Designing a nanobody against a Planctomycetota carboxypeptidase regulatory-like domain

A surface that mixes acidic and basic side chains with nonpolar patches and exposed backbone poses a hard chemical problem. A binder must fit its shape while compensating the polar groups for the water it displaces. The site considered here is such a surface, formed by strands, loops and a helical stretch of a carboxypeptidase regulatory-like domain-containing protein from Planctomycetota.

Target sequence: MSKERLEQMSGEALKELVPVSGVVKVDGAPQAGVNLYLYDEAGTREITSARTDAEGKYCWSTYQACDGLPAGSYLLAFDYIPKPRKNDTGVDLFRGKYRNPRTGKYKLTVVAGTPQTDVNYEFEMGKSK

Starting nanobody: EVQLQASGGGLVQPGGSLRLSCAASGITVSDYQMSWYRQAPGKQREVVATINSDGILRYQDSVEGRFTISRDMAKNTVYLQMNSLKPEDTAVYFCNAQREYSGRDHYWGQGTQVTVSS

All structures and binding changes described here are a computer model's predictions, not laboratory observations. Residues are numbered sequentially along each chain, not by an antibody scheme, and CDR1 to CDR3 are the nanobody's variable loops. Each design makes one or more swaps in the best binder so far, called the reference, and is compared with it.

1. Lysine in place of Arg104, in CDR3, is expected to help, and this design becomes the reference. Both side chains only graze target Ala65, so local contacts do not explain the gain. The binder's framework shifts, however: its Gln44 meets target Ile47 and its Arg45 hydrogen-bonds to the backbone of target Thr62, while its Gln110 leaves target Met9.

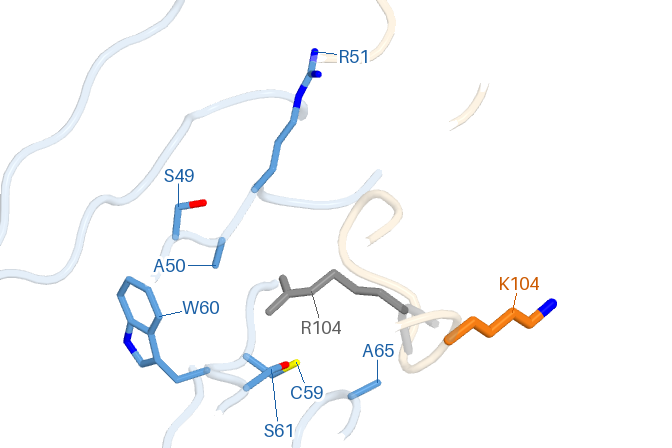
Lysine (orange) in place of Arg104 (gray), with target residues including Ser61 and Ala65 in blue. Dashes in these pictures mark polar contacts in a single prediction; the text goes by what most predictions agree on, which may be fewer bonds.

2. Glutamate in place of Asp54 in CDR2 comes with asparagine in place of Tyr101 and histidine in place of Gly103 in CDR3. Predicted affinity is higher, and all three swaps carry forward. The longer Glu54 reaches target Arg51 to form a salt bridge. Where glycine offered almost nothing, His103 lies against target Asp53, Tyr58, Cys59 and Cys66, hydrogen-bonding to that aspartate and to the backbone of target Lys57. Asn101 gives up tyrosine's packing against target Asp53. The new contacts plausibly outweigh this loss, but no single swap can take the credit.

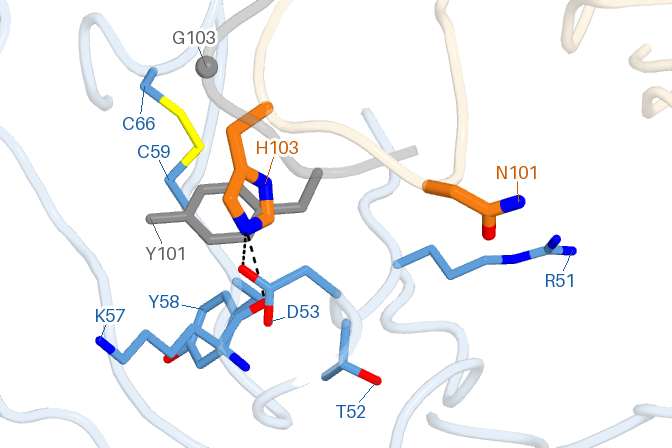
Histidine in place of Gly103 and asparagine in place of Tyr101, with target Asp53, Lys57, Tyr58 and Cys59.

3. Arginine in place of His103 is predicted to destabilize the complex greatly, so histidine stays. Arginine forms a salt bridge with target Asp53 but loses the packing against target Tyr58 and the bond to the target's Lys57 backbone. A compact ring seems to suit this spot better than a long, charged chain.

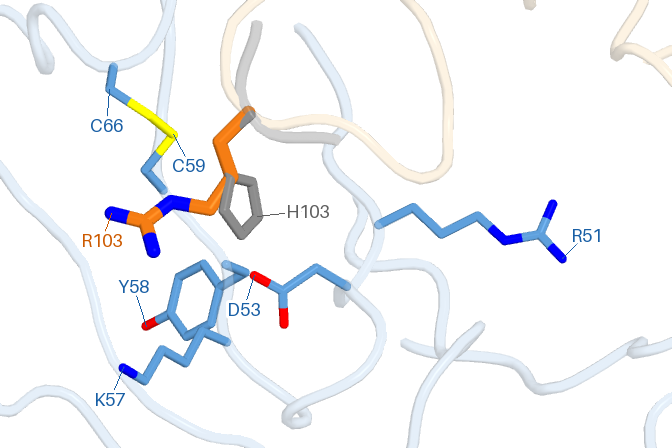
Arginine in place of His103, with target Asp53, Lys57 and Tyr58.

4. With glutamate in place of Asn52, in CDR2, the design is far inferior by the score and is dropped. Asparagine only brushes target Arg51, whereas glutamate forms a salt bridge with it. Binder Glu54 loses its own bridge to that arginine, though, and some CDR3 contacts go too. The acids may be competing for one partner.

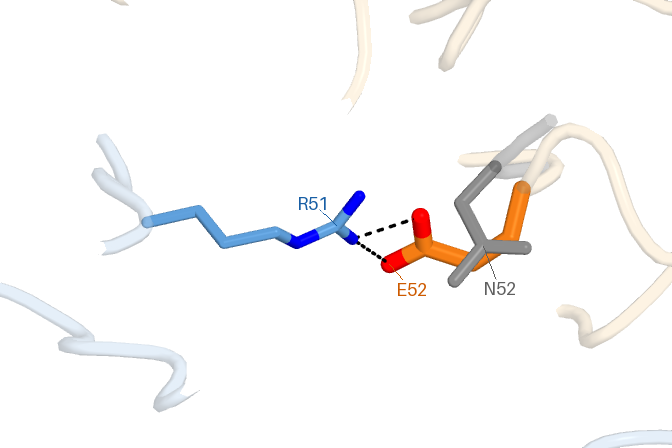
Glutamate in place of Asn52, beside target Arg51.

5. Glutamate in place of Asn101 is expected to hurt and is not kept. Either residue makes only glancing contact around target Arg51 and Asp53, and binder Ile56 loses its packing against target Thr89. Repulsion from the aspartate is possible, but the contacts establish no cause.

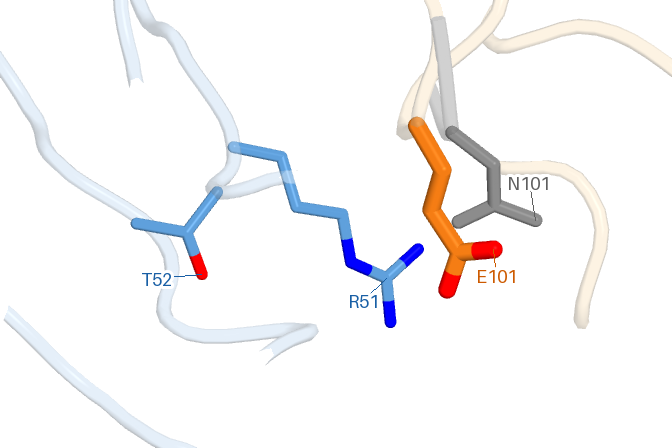
Glutamate in place of Asn101, with target Arg51 and Thr52.

6. Phenylalanine in place of Arg58, in CDR2, gives a much lower predicted affinity, and the reference stands. Arg58 rests against target Tyr37 and forms a salt bridge with target Glu46, despite the like charge of target Arg99 nearby. Phenylalanine cannot supply that bridge, which may be the cause, but the variant cannot be placed reliably on the target.

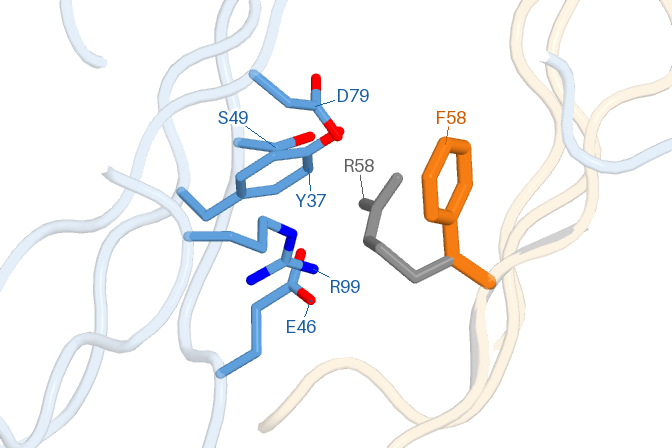
Phenylalanine in place of Arg58, laid onto the reference pose, with target Tyr37, Glu46 and Arg99.

7. Glutamate in place of Asp105 and tyrosine in place of His106, both in CDR3, are together predicted to stabilize the complex, making this the new reference. Tyr106 keeps histidine's contacts with target Ser61, Gln64 and Ala65, adds target Tyr63, and hydrogen-bonds to that serine's backbone. Binder Trp108 also gains a bond to the backbone of target Thr62. Glu105 has no lasting contact, so the larger ring is the likelier contributor, although the swaps are not tested separately.

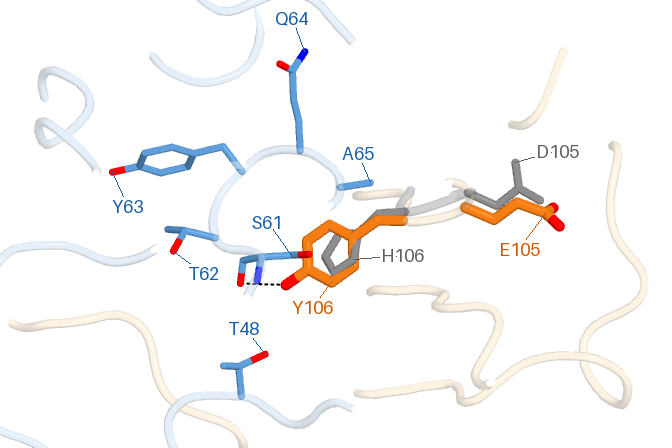
Tyrosine in place of His106 and glutamate in place of Asp105, with the target loop from Ser61 to Ala65.

8. This design puts glutamine in place of Arg58, isoleucine in place of His103 and glutamine in place of Tyr106. It is far inferior by the score and is set aside. No dependable binding geometry emerges. A salt-bridging residue and two well-packed rings are removed at once, so the blame cannot be divided.

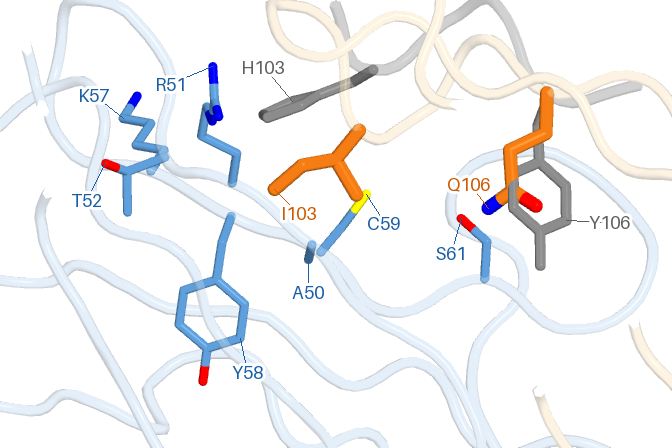
Isoleucine in place of His103 and glutamine in place of Tyr106, laid onto the reference pose, with target Tyr58, Cys59 and Ser61.

9. Glutamine in place of Ile56, tyrosine in place of Arg58 and proline in place of Tyr106 are expected to hurt badly, and none is kept. The binder's position becomes uncertain. In the reference, Ile56 of CDR2 sits against target Ile81, Pro84 and Thr89, a largely nonpolar patch that glutamine may suit poorly. Losing arginine's charge or constraining CDR3 with proline could matter as much.

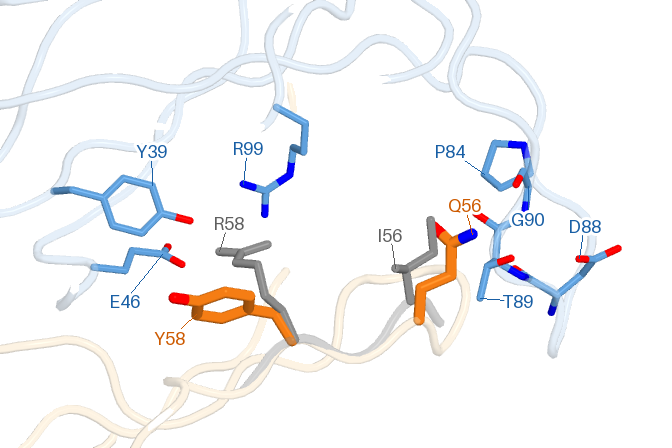
Tyrosine in place of Arg58 and glutamine in place of Ile56, laid onto the reference pose, with target Glu46, Pro84 and Thr89.

10. With serine in place of Arg58 and glutamine in place of Asn101, predicted affinity is much lower, so the reference holds. The short serine loses the bridge to target Glu46 and scarcely reaches target Tyr37, and new framework contacts do not compensate. Position 101 stays at the margin, which suggests, without proving, that arginine is the main loss.

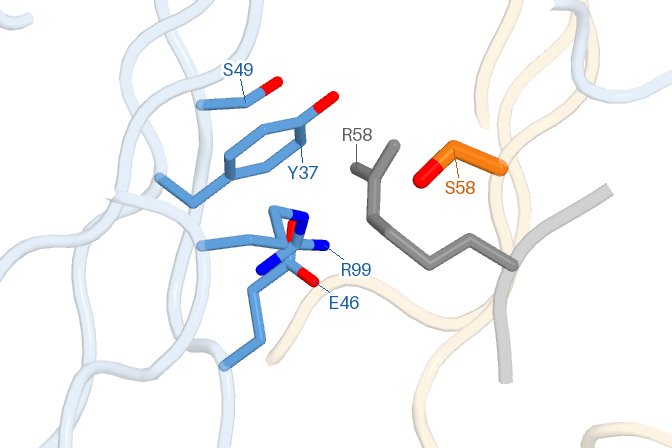
Serine in place of Arg58, with target Tyr37, Glu46 and Arg99.

11. Arginine in place of Glu100, in CDR3, is predicted to destabilize the complex strongly and is discarded. The new side chain still lies against target Arg51, but a salt bridge has become a pair of neighboring positive charges. Packing apparently cannot make up for that reversal.

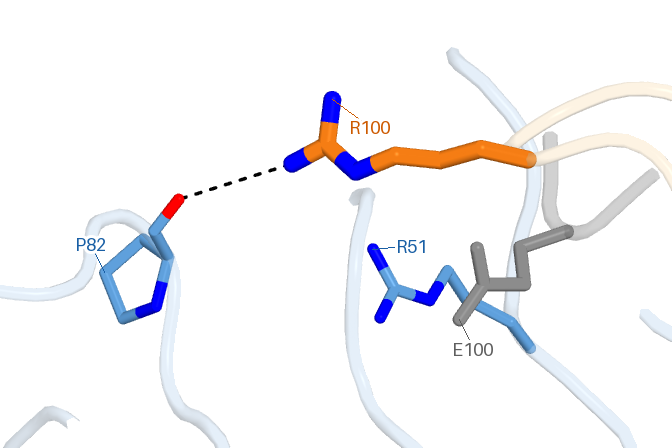
Arginine in place of Glu100, with target Arg51 and Pro82.

12. Leucine in place of Asn52 is far inferior by the score, and asparagine remains. Both only skim target Arg51, and the one new contact is between binder Tyr37 and target Thr48. The contacts do not account for so large a penalty.

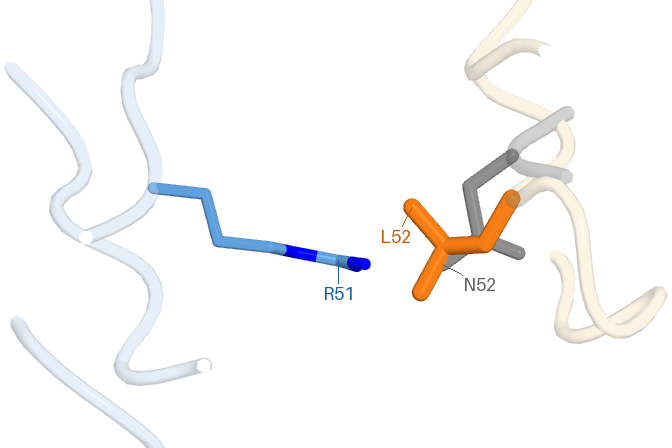
Leucine in place of Asn52, beside target Arg51.

13. Tryptophan in place of Tyr106 leaves predicted affinity about the same, so the reference keeps tyrosine. The new ring still covers target Ser61, Gln64 and Ala65, though not Tyr63, and its backbone hydrogen bond moves from target Ser61 to Thr62. Binder Gln98 loses its bond to the backbone of target Ser49, as it does in designs 4, 10 and 11, so that loss alone is unlikely to explain their penalties.

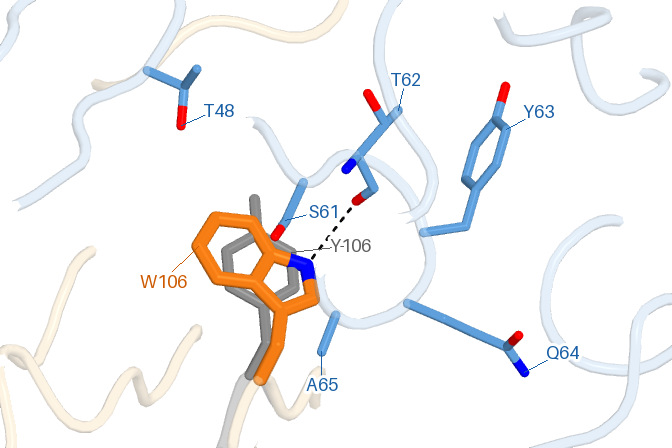
Tryptophan in place of Tyr106, with target Thr48 and Ser61 through Ala65.

14. Histidine in place of Ile56, arginine in place of Glu100 and arginine in place of Lys104 are together expected to hurt severely and are dropped. His56 trades contact with target Ile81 for a hydrogen bond to the backbone of target Thr89, while position 104 remains peripheral. Arg100 again faces target Arg51, and design 11 suggests that this could suffice. The histidine's own effect is unknown.

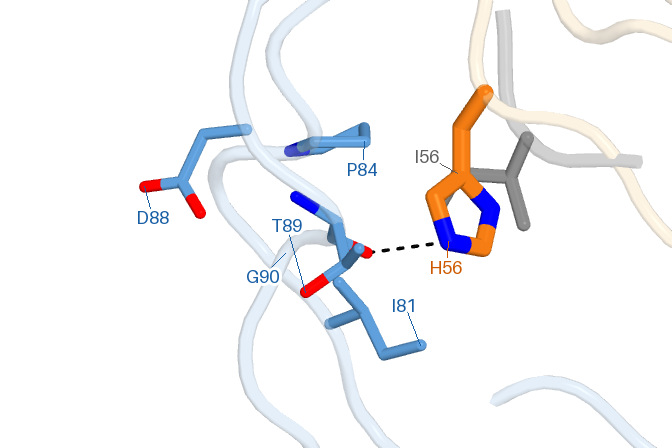
Histidine in place of Ile56, with target Ile81, Pro84 and Thr89.

15. Arginine in place of Gln33 in CDR1 joins glutamate in place of Arg58 and threonine in place of Tyr106. Predicted affinity is far lower, and the reference is unchanged. The modelled arrangement is too uncertain to read new contacts from. The swaps remove a hydrogen-bond partner of target Ser49 and an aromatic ring, and would put an acid near target Glu46; any of these could contribute.

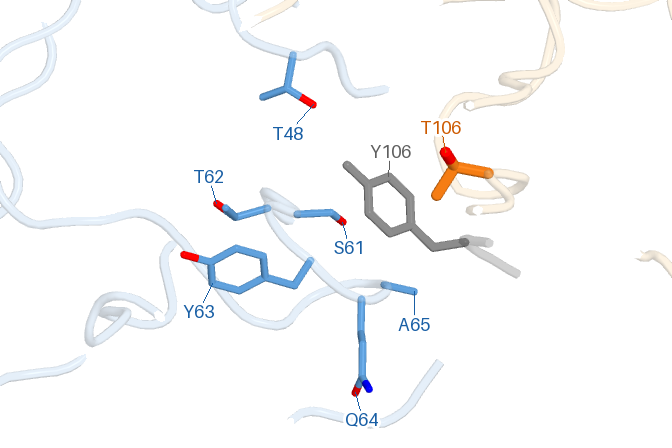
Threonine in place of Tyr106, with target Ser61 through Ala65.

16. Phenylalanine in place of Tyr106 is about level by the score and is not adopted. It packs along the target loop from Ser61 to Ala65 without tyrosine's hydrogen bond. Taken with the tryptophan result, this suggests that aromatic packing matters more here than the hydroxyl group.

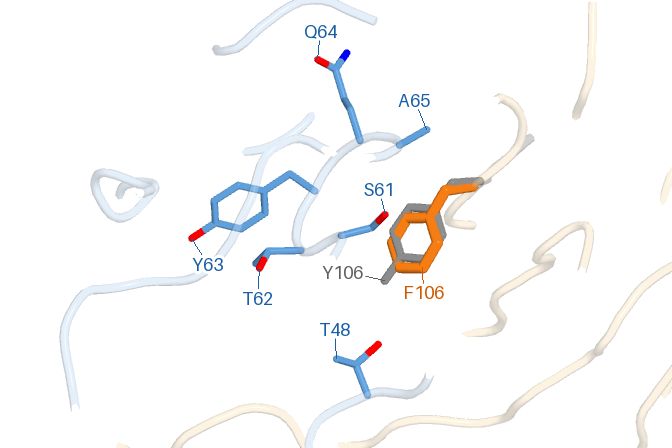
Phenylalanine in place of Tyr106, with target Ser61 through Ala65.

17. Tryptophan in place of Asn52 is expected neither to help nor to hurt appreciably, so asparagine stays. Unlike asparagine, the broad ring settles against target Asn35 and Arg51. Size alone therefore cannot explain the glutamate and leucine results. Perhaps replacing asparagine has a cost that tryptophan's extra packing repays.

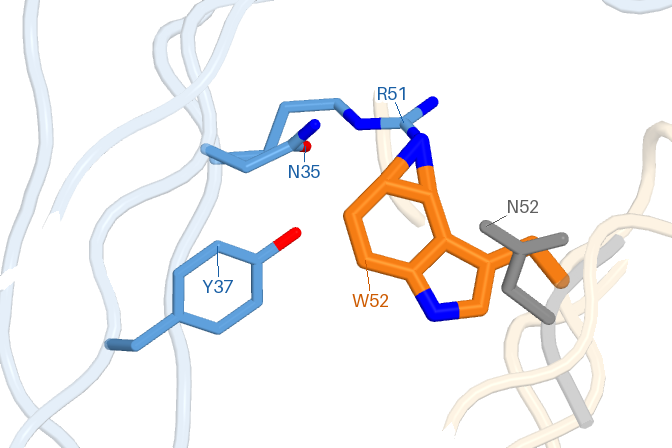
Tryptophan in place of Asn52, with target Asn35, Tyr37 and Arg51.

18. Glycine in place of Ile56 and methionine in place of Arg58 are predicted to destabilize the complex greatly, and neither is kept. The model finds no trustworthy placement. Glycine has no side chain to cover the patch around target Pro84, and methionine has no charge to pair with target Glu46, so both may contribute.

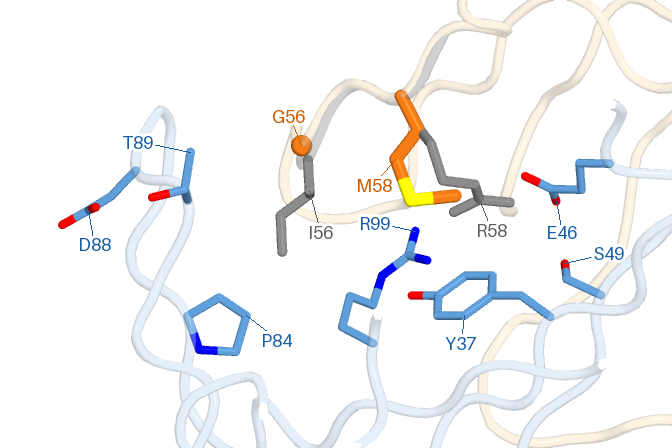
Methionine in place of Arg58 and glycine in place of Ile56, laid onto the reference pose, with target Tyr37, Glu46 and Pro84.

The best design overall is design 7, which differs from the start by carrying Glu54, Asn101, His103, Lys104, Glu105 and Tyr106. Its predicted affinity is far higher than the starting nanobody's, and its interface is modelled with confidence.

Final sequence: EVQLQASGGGLVQPGGSLRLSCAASGITVSDYQMSWYRQAPGKQREVVATINSEGILRYQDSVEGRFTISRDMAKNTVYLQMNSLKPEDTAVYFCNAQRENSHKEYYWGQGTQVTVSS

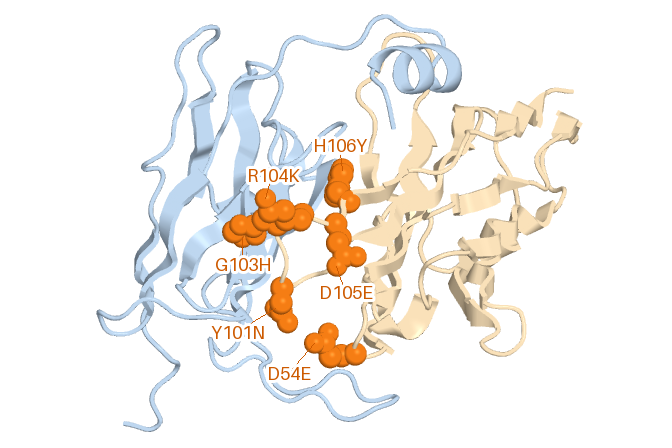
The whole final complex, with the target pale blue, the binder pale orange and the side chains that differ from the start as orange spheres.

Against this target, the predictions favor specifically placed charges. Binder Glu100 and Glu54 pair with target Arg51, and binder Arg58 pairs with target Glu46 while resting on target Tyr37. They also favor rings in CDR3: histidine at 103, against target Asp53, Tyr58, Cys59 and Cys66, and tyrosine, phenylalanine or tryptophan at 106, along the target loop from Ser61 to Ala65.

A nonpolar side chain such as binder Ile56 appears to suit the patch around target Pro84, though it is never varied alone. The modelled interface also draws on binder Gln33, bonded to target Ser49, and on the framework, where Val47 pairs backbone to backbone with target Glu46, and Phe94 and Trp108 cover target Met9.

In the binder, the predictions argue against replacing Arg58, against arginine at 100 or 103, against glutamate at 52 or 101, and against leucine at 52. They favor preserving existing charge pairs and close packing over adding a salt bridge that displaces them.